Sixteen-plus questions to a nanobody: substitutions against a STAS domain-containing protein

The target is a STAS domain-containing protein from Coxiellaceae, and its sequence is: MTSNVFKVSGAITFETALALRKRGDRWIEKEKDILVDFQAVDQCNSAGLAVMTAWLRKAKRLNKSIGFIKIPSSLRVIAAVCGMTEILGIE
The binder is a nanobody, numbered like the target sequentially along the chain, and it starts as: EVQLVESGGGLVQAGGSLRLSCAASGSSGSIIFRRWYRQAPGKQRELVASIGLYGLTRYVDSVKGRFTISRDNAENTLYLQMNSLKPEDTAVYYCWDVRSSYDRYEYWGQGTQVTVSS

Predicted complex (target, then binder):
Amino acid sequence: MTSNVFKVSGAITFETALALRKRGDRWIEKEKDILVDFQAVDQCNSAGLAVMTAWLRKAKRLNKSIGFIKIPSSLRVIAAVCGMTEILGIE
Amino acid sequence: EVQLVESGGGLVQAGGSLRLSCAASGSSGSIIFRRWYRQAPGKQRELVASIGLYGLTRYVDSVKGRFTISRDNAENTLYLQMNSLKPEDTAVYYCWDVRSSYDRYEYWGQGTQVTVSS
Repeated sequence: MTSNVFKVSGAITFETALALRKRGDRWIEKEKDILVDFQAVDQCNSAGLAVMTAWLRKAKRLNKSIGFIKIPSSLRVIAAVCGMTEILGIE
Repeated sequence: EVQLVESGGGLVQAGGSLRLSCAASGSSGSIIFRRWYRQAPGKQRELVASIGLYGLTRYVDSVKGRFTISRDNAENTLYLQMNSLKPEDTAVYYCWDVRSSYDRYEYWGQGTQVTVSS
């Protein structure tokens, strides 16, 4: 079992983003290499991009590697419009 | 479809060196992590070395100072330089990477045998 996969589920919205951000922050503090798995996310908007950006910044401050997998197409499109796909490592 | 192919394994005397290569063919998503794993007979597969998106490297303690992971993004190739080899380094070495693809994100190579004698 890999301990470095942080699974996200449900909707990523304004209402859920802060709690999700804090859960991920604690995961980043504990792990050396972090993969965030979005497979079980059923809805997301630009709040998802904001949370991913916050996690990326935290991982960099802690000298840790982070990556995002199974990104929903809607979020990938938002990242592309914002010019952030390369920095987030999501295509 | 992505295929990972390892090369550079072989038989070498203790104290010797080998350089493993992992060529990735095909293209799918951004590469997030790349790692070398190894599996000795009768043991579980274990992490040897990892390199992340921005070049941060990590090593298992038993190989620190002896092994170096590196990559050539232009050639889409991952390397493992193995110096001061010991008999306990004998194993099948596997290339592994993770990409931000929607469907399949994890890819494994077929493995290359490294045998360190005496």
Every structure and every binding outcome described here is computed, and none of it has been measured in a laboratory.

Tell me plainly whether S100L, a substitution in the binder's CDR3, helps or harms its binding. It harms it, and the predicted loss is large. In the starting design, which is the first reference, Ser100 packs against the target's Ile90, its side chain hydrogen-bonds to the backbone of the target's Gly89, and its own backbone hydrogen-bonds to the target's Arg76. With Leu100 the model no longer settles on a placement it can trust, so there are no new contacts to read. A likely reason is that leucine is bulkier than serine and has no hydroxyl to offer. The reference stays as it was.

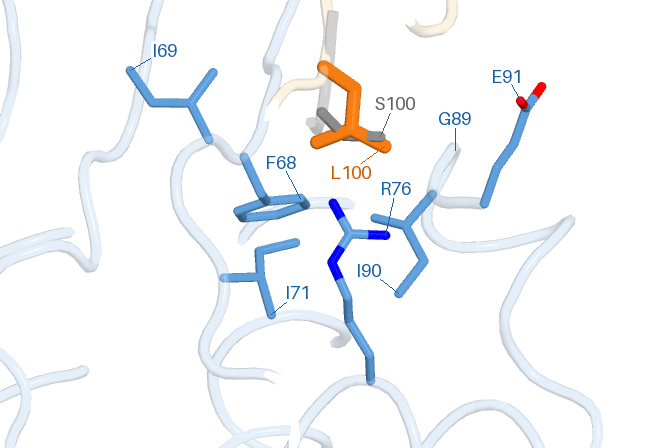
Close-up of S100L, with the old side chain in gray, the new one in orange, and the target's Phe68, Ile69, Ile71, Arg76, Gly89, Ile90 and Glu91 in blue. These views use one predicted model apiece and draw its polar contacts as dashes; the description keeps to bonds found in a majority of the models.

Should V98I, also in CDR3, be avoided? No, it is predicted to improve binding. Val98 packs on the target's Leu35, and Ile98 does the same. Isoleucine is slightly larger and just as apolar, so it may simply fill that contact better. Other contacts shift too: the binder's Tyr102 now hydrogen-bonds to the backbone of the target's Ile71 and packs on its Arg76. Less favorably, the binder's Arg58 comes near the target's Lys32, which carries the same charge. V98I is carried forward into the reference.

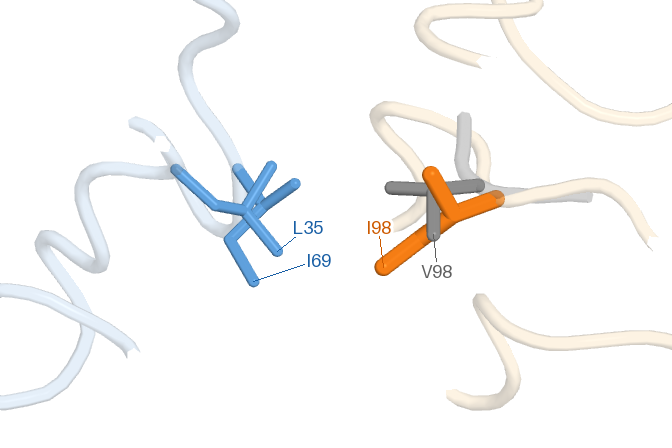
Close-up of V98I, with the target's Leu35 and Ile69.

Quick sanity check on G52K, in CDR2: gain, loss, or wash? Loss, and a large one by prediction. Gly52 makes only light contact with the target's Ser65. Once lysine takes its place, the model offers no dependable arrangement of the two proteins. Glycine has no side chain, so a long, positively charged one is probably hard to accommodate at this spot. The reference keeps its glycine.

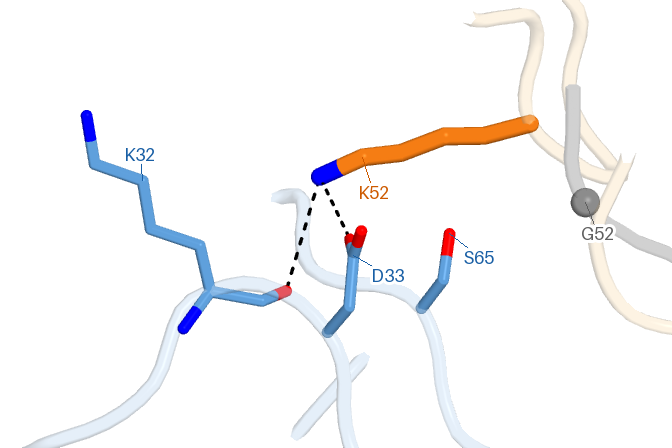
Close-up of G52K, with the target's Lys32, Asp33 and Ser65.

Had the designers chosen S100V, would the binder have held onto the target more firmly? No, far less firmly, according to the prediction. In the current reference Ser100 has only slight contact with the target's Phe68, Arg76, Gly89 and Ile90. Even so, Val100 leaves the model without a reliable pose, just as leucine does at this position. Valine is smaller than leucine but still bulkier than serine and without its polarity, so the same inference covers both: the site seems to suit a small, polar side chain. Ser100 remains in the reference.

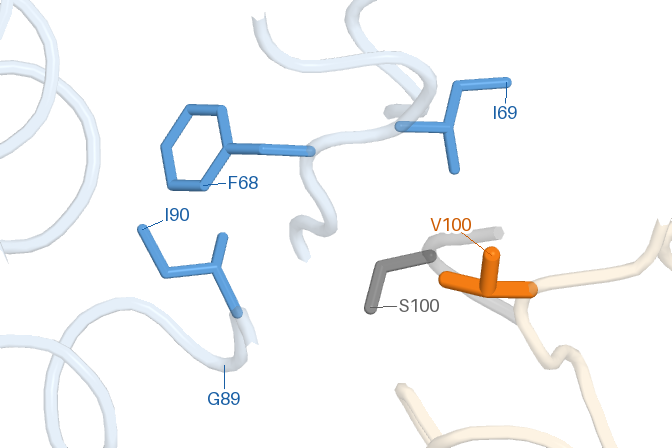
Close-up of S100V, with the target's Phe68, Ile69, Gly89 and Ile90.

Tell me plainly whether Y102W, in CDR3, helps or harms the binder's binding. Neither, really; the predicted strength is about the same. Tyr102 hydrogen-bonds to the backbone of the target's Ile71 and to its Arg76, and also packs on that arginine. Trp102 gives up both hydrogen bonds but packs on the target's Pro72, Ser73 and Arg76. The wider apolar contact may make up for the lost polar ones. The substitution is not adopted.

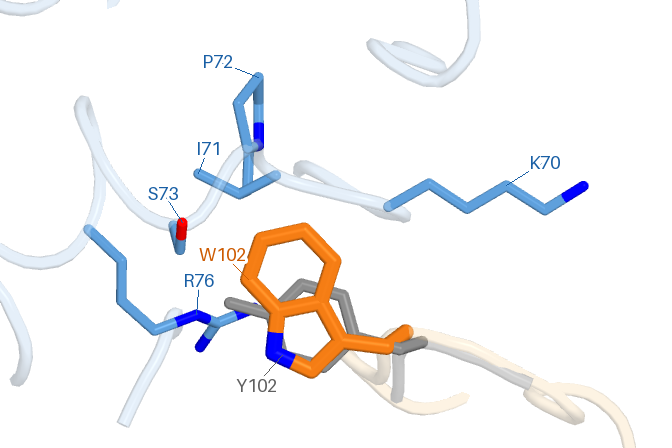
Close-up of Y102W, with the target's Lys70, Ile71, Pro72, Ser73 and Arg76.

Should L53H, in CDR2, be avoided? Yes, binding is predicted to drop. That may look odd at first, because Leu53 only grazes the target's Glu86, Ile87, Leu88 and Gly89, whereas His53 hydrogen-bonds to the backbone of Glu86 and packs on Gly89. The cost shows up elsewhere. The binder's Ser30 loses its packing on the target's Gly89 and its hydrogen bond to the backbone of Glu91, and Tyr102 loses its hydrogen bond to the backbone of Ile71. These losses may outweigh the local gain, though the contacts alone cannot prove it. Leu53 stays.

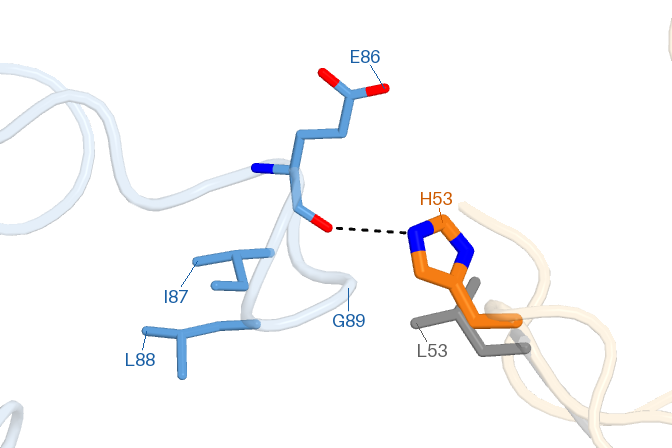
Close-up of L53H, with the target's Glu86, Ile87, Leu88 and Gly89.

Quick sanity check on F33K, in CDR1: gain, loss, or wash? Loss, and the predicted drop is large. Phe33 packs on five target residues in a row or nearly so: Asp33, Ile34, Leu35, Ser65 and Ile66. With Lys33 no credible pose emerges. Lysine swaps a broad aromatic ring for a flexible charged chain, which is probably a poor match for the apolar Ile34, Leu35 and Ile66, even with the target's acidic Asp33 close by. The reference is unchanged.

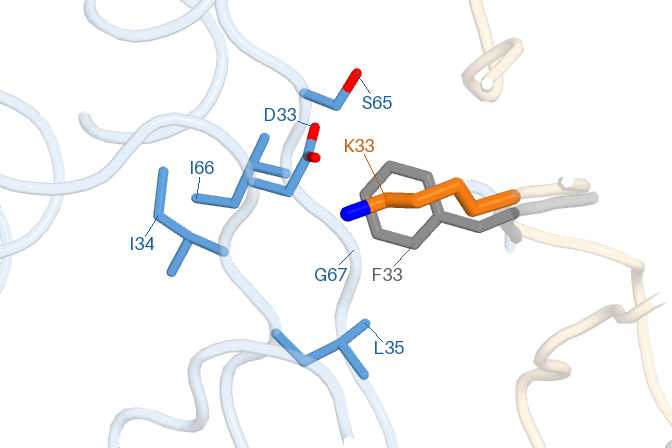
Close-up of F33K, with the target's Asp33, Ile34, Leu35, Ser65, Ile66 and Gly67.

Had the designers chosen I32K, the neighboring position in CDR1, would the binder have held onto the target more firmly? No, much less firmly, as far as the prediction goes. Ile32 packs on the target's Leu35 and Gly67. Lys32 in the binder leaves the model unable to place the complex with any assurance. The plain inference is that a charged side chain does not suit a contact that an apolar one was making. Ile32 is kept.

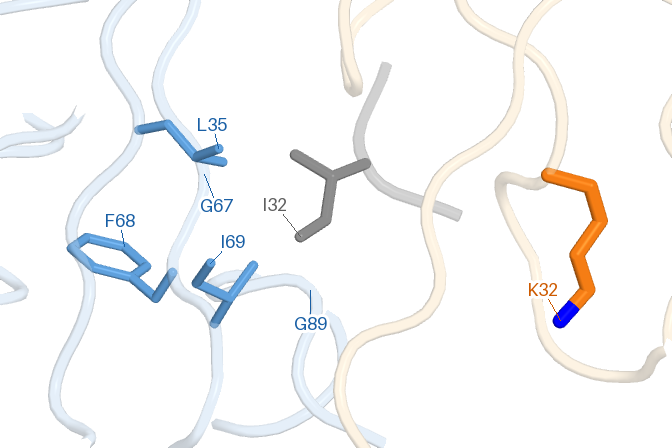
Close-up of I32K, the variant laid onto the earlier design's pose, with the target's Leu35, Gly67, Phe68, Ile69 and Gly89.

Tell me plainly whether F33Q helps or harms the binder's binding. It harms it, again by a large predicted margin. The ring of Phe33 is lost from the same patch of Asp33, Ile34, Leu35, Ser65 and Ile66 on the target, and Gln33 yields no pose worth trusting. Glutamine is uncharged, so charge alone cannot explain why both it and lysine fail here. What the two share is that they are polar and lack an aromatic ring. Phe33 stays in the reference.

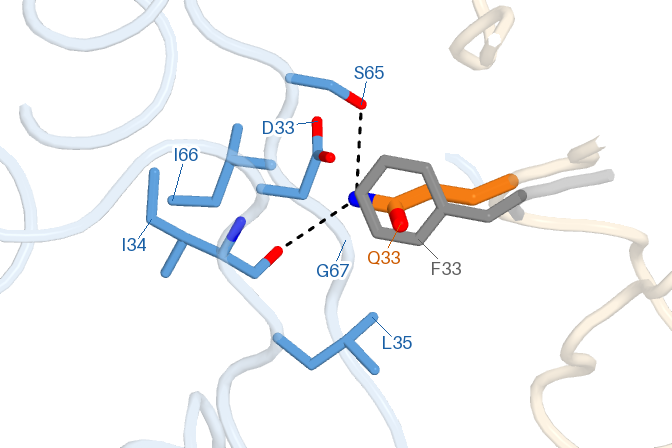
Close-up of F33Q, with the target's Asp33, Ile34, Leu35, Ser65, Ile66 and Gly67.

Should L56I, in CDR2, be avoided? Not necessarily; the prediction calls it neutral. Leu56 packs on the target's Asn63 and Lys64, and Ile56 packs on the same two residues. The side chains are equal in size and equally apolar, so an even result is unsurprising. Tyr102 does lose its hydrogen bond to the backbone of the target's Ile71, with no visible penalty overall. The reference keeps leucine.

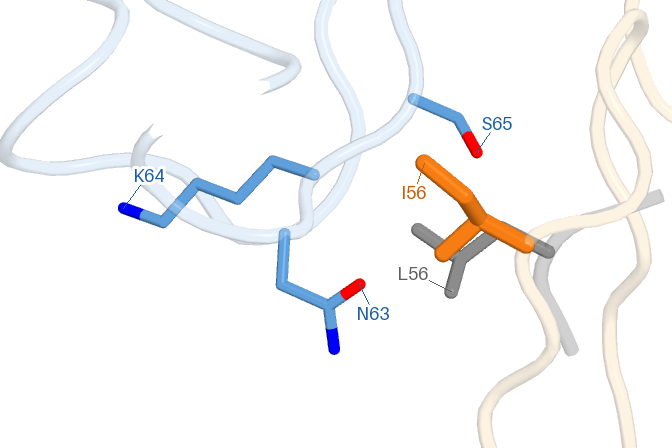
Close-up of L56I, with the target's Asn63, Lys64 and Ser65.

Quick sanity check on E106D, near the end of CDR3: gain, loss, or wash? Loss, of moderate size in the prediction. Glu106 packs on the target's Met1, while Asp106 merely skims Thr2. Both carry a negative charge, but aspartate is shorter, which may be why it no longer makes the Met1 contact. Away from the substitution, Ser30 stops packing on the target's Gly89, and Tyr102 again loses its hydrogen bond to the backbone of Ile71, so the shorter side chain may not be the whole story. Glu106 stays.

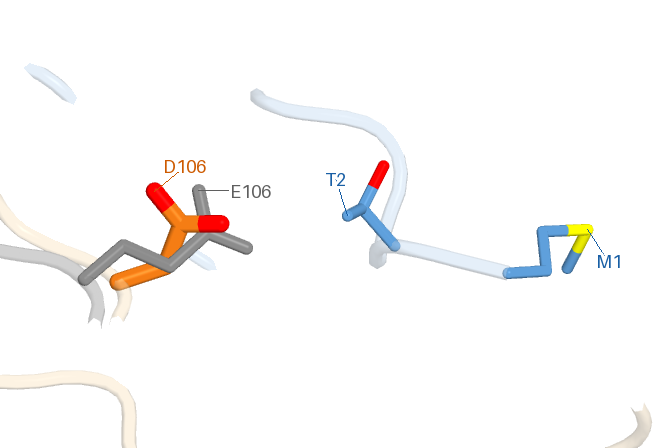
Close-up of E106D, with the target's Met1 and Thr2.

Had the designers chosen S30T, G52D and L53Y together, one in CDR1 and two in CDR2, would the binder have held onto the target more firmly? Yes, more firmly, by prediction. Thr30 keeps what Ser30 had: packing on the target's Gly89 and a hydrogen bond to the backbone of Glu91. Asp52 hydrogen-bonds to and packs on Ser65, which Gly52 hardly reached. Tyr53 replaces leucine's faint contacts with a hydrogen bond to the backbone of Glu86 and packing on Glu86 and Gly89. The binder's Arg58 also gains a hydrogen bond to the backbone of the target's Asn63, while Tyr102 stops packing on Arg76. The added contacts at 52 and 53 plausibly help, but this trial cannot divide the credit among the three. All three are carried forward.

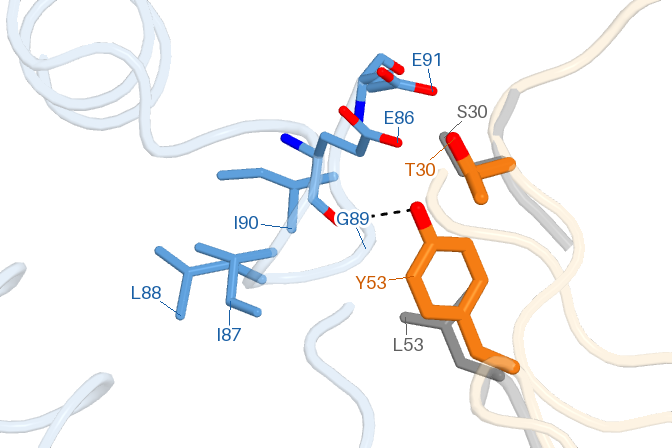
Close-up of S30T and L53Y, with the target's Glu86, Ile87, Leu88, Gly89, Ile90 and Glu91.

Tell me plainly whether F33W helps or harms the binder's binding. It helps, the prediction says. In the current reference Phe33 packs on the target's Ile34, Leu35, Ser65 and Ile66; Trp33 covers all four and packs on Asp33 as well. Tryptophan keeps the aromatic character and adds size, which probably explains the gain and fits with the failure of lysine and glutamine at this position. F33W joins the reference.

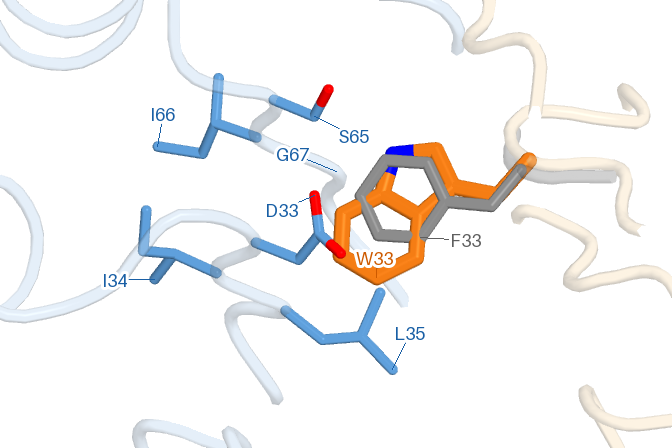
Close-up of F33W, with the target's Asp33, Ile34, Leu35, Ser65, Ile66 and Gly67.

Should Y102S be avoided? Not necessarily; predicted binding comes out about level. Tyr102 now packs on the target's Lys70, and the much smaller Ser102 scarcely meets it. Elsewhere the changes run both ways. The binder's Glu106 gains packing on the target's Met1 and a hydrogen bond to its backbone, while Tyr37 loses its own hydrogen bond to that backbone and Ser100 loses one to the backbone of Phe68. These exchanges may roughly cancel. The substitution is not taken up.

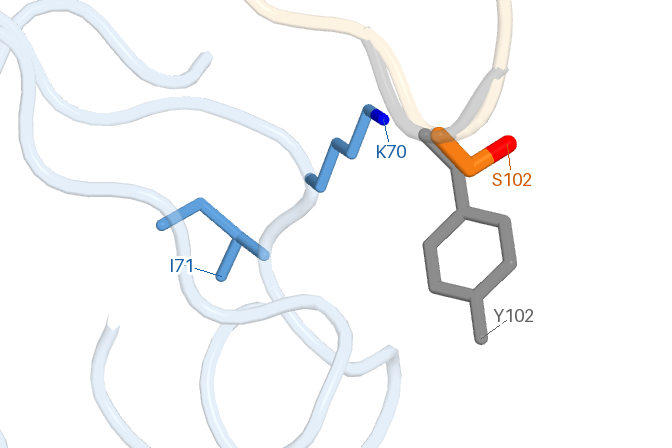
Close-up of Y102S, with the target's Lys70 and Ile71.

Quick sanity check on Y53H: gain, loss, or wash? Loss, a plain one in the prediction. Tyr53 hydrogen-bonds to the backbone of the target's Glu86 and packs on Glu86 and Gly89. His53 keeps the hydrogen bond but loses the packing, perhaps because its side chain is smaller. The binder's Ile32 also stops packing on Gly89, and Tyr37 loses its hydrogen bond to the backbone of Met1. Tyr53 stays in the reference.

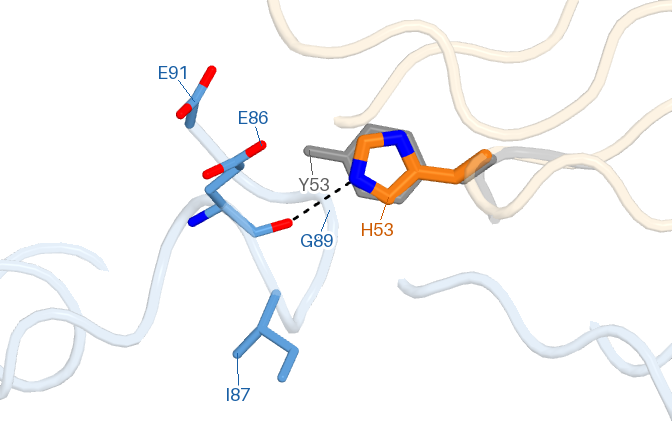
Close-up of Y53H, with the target's Glu86, Ile87, Gly89 and Glu91.

Had the designers chosen L56H, R99V and Y105M together, the first in CDR2 and the others in CDR3, would the binder have held onto the target more firmly? No, far less firmly, by prediction. His56 only brushes the target's Asn63, where Leu56 packs on both Asn63 and Lys64. Val99 touches Ile69 as faintly as Arg99 did. Met105 still packs on Ile69 but drops Leu35 and Lys70, which Tyr105 also covers. Beyond these, Tyr37 loses its hydrogen bond to the backbone of Met1, Tyr54 its packing on Lys60, and Arg58 its hydrogen bond to the backbone of Asn63. Lost packing at 56 and 105 may contribute, but the three changes cannot be separated. None is adopted.

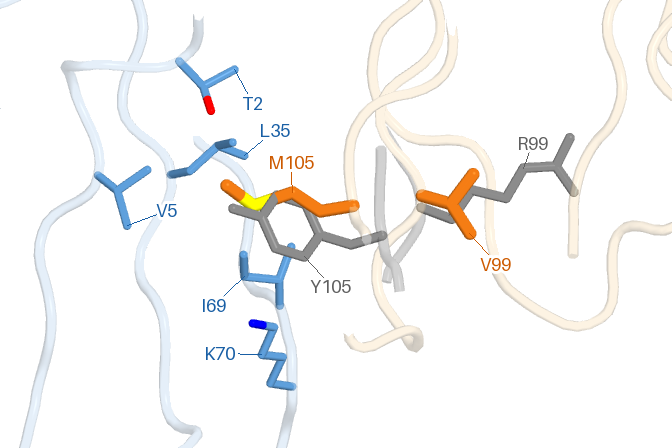
Close-up of Y105M and R99V, with the target's Thr2, Val5, Leu35, Ile69 and Lys70.

Which design stands at the end? The reference carrying V98I, S30T, G52D, L53Y and F33W, which is predicted to bind far better than the starting design, with a confidently modelled interface: EVQLVESGGGLVQAGGSLRLSCAASGSSGTIIWRRWYRQAPGKQRELVASIDYYGLTRYVDSVKGRFTISRDNAENTLYLQMNSLKPEDTAVYYCWDIRSSYDRYEYWGQGTQVTVSS

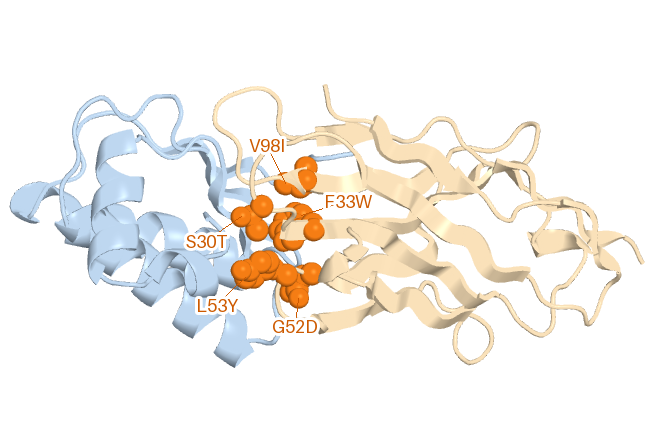
The whole final complex, with the target in pale blue, the binder in pale orange, and the side chains that differ from the start shown as orange spheres.

So what does this target want from a binder? The predictions favor a large aromatic side chain at position 33, set against the target's Asp33, Ile34, Leu35, Ser65 and Ile66: tryptophan does better than phenylalanine, and lysine and glutamine both fail badly. Beside it, position 32 favors an apolar residue such as isoleucine over lysine, and position 98 favors isoleucine over valine against Leu35. Position 100 favors the small, polar serine, since leucine and valine are both heavily penalized.

In CDR2, tyrosine at 53 is favored over histidine near the target's Glu86 and Gly89. Its edge over leucine, like the value of aspartate at 52 and threonine at 30, was seen only in combination and remains likely rather than shown. Lysine at 52 is best avoided. Position 56 accepts leucine or isoleucine equally; histidine there was tried only alongside other changes, as were methionine at 105 and valine at 99, so none of the three can be judged alone. Glutamate at 106 is favored over aspartate, though its contact with Met1 comes and goes between models. Position 102 is forgiving, with tyrosine, tryptophan and serine all coming out about even.

Some contacts were never tested by substitution but recur in the modelled interface. The binder's Arg35 and Arg58 both form salt bridges with the target's Asp33, and Tyr54 packs on Lys60 and hydrogen-bonds to the backbone of Ile87. Keeping them is a sensible default, not a demonstrated need. The broader caution is to keep lysine away from the parts of CDR1 and CDR2 that face the target's strands, and to remember that a new hydrogen bond, as with histidine at 53, does not guarantee a better predicted binder.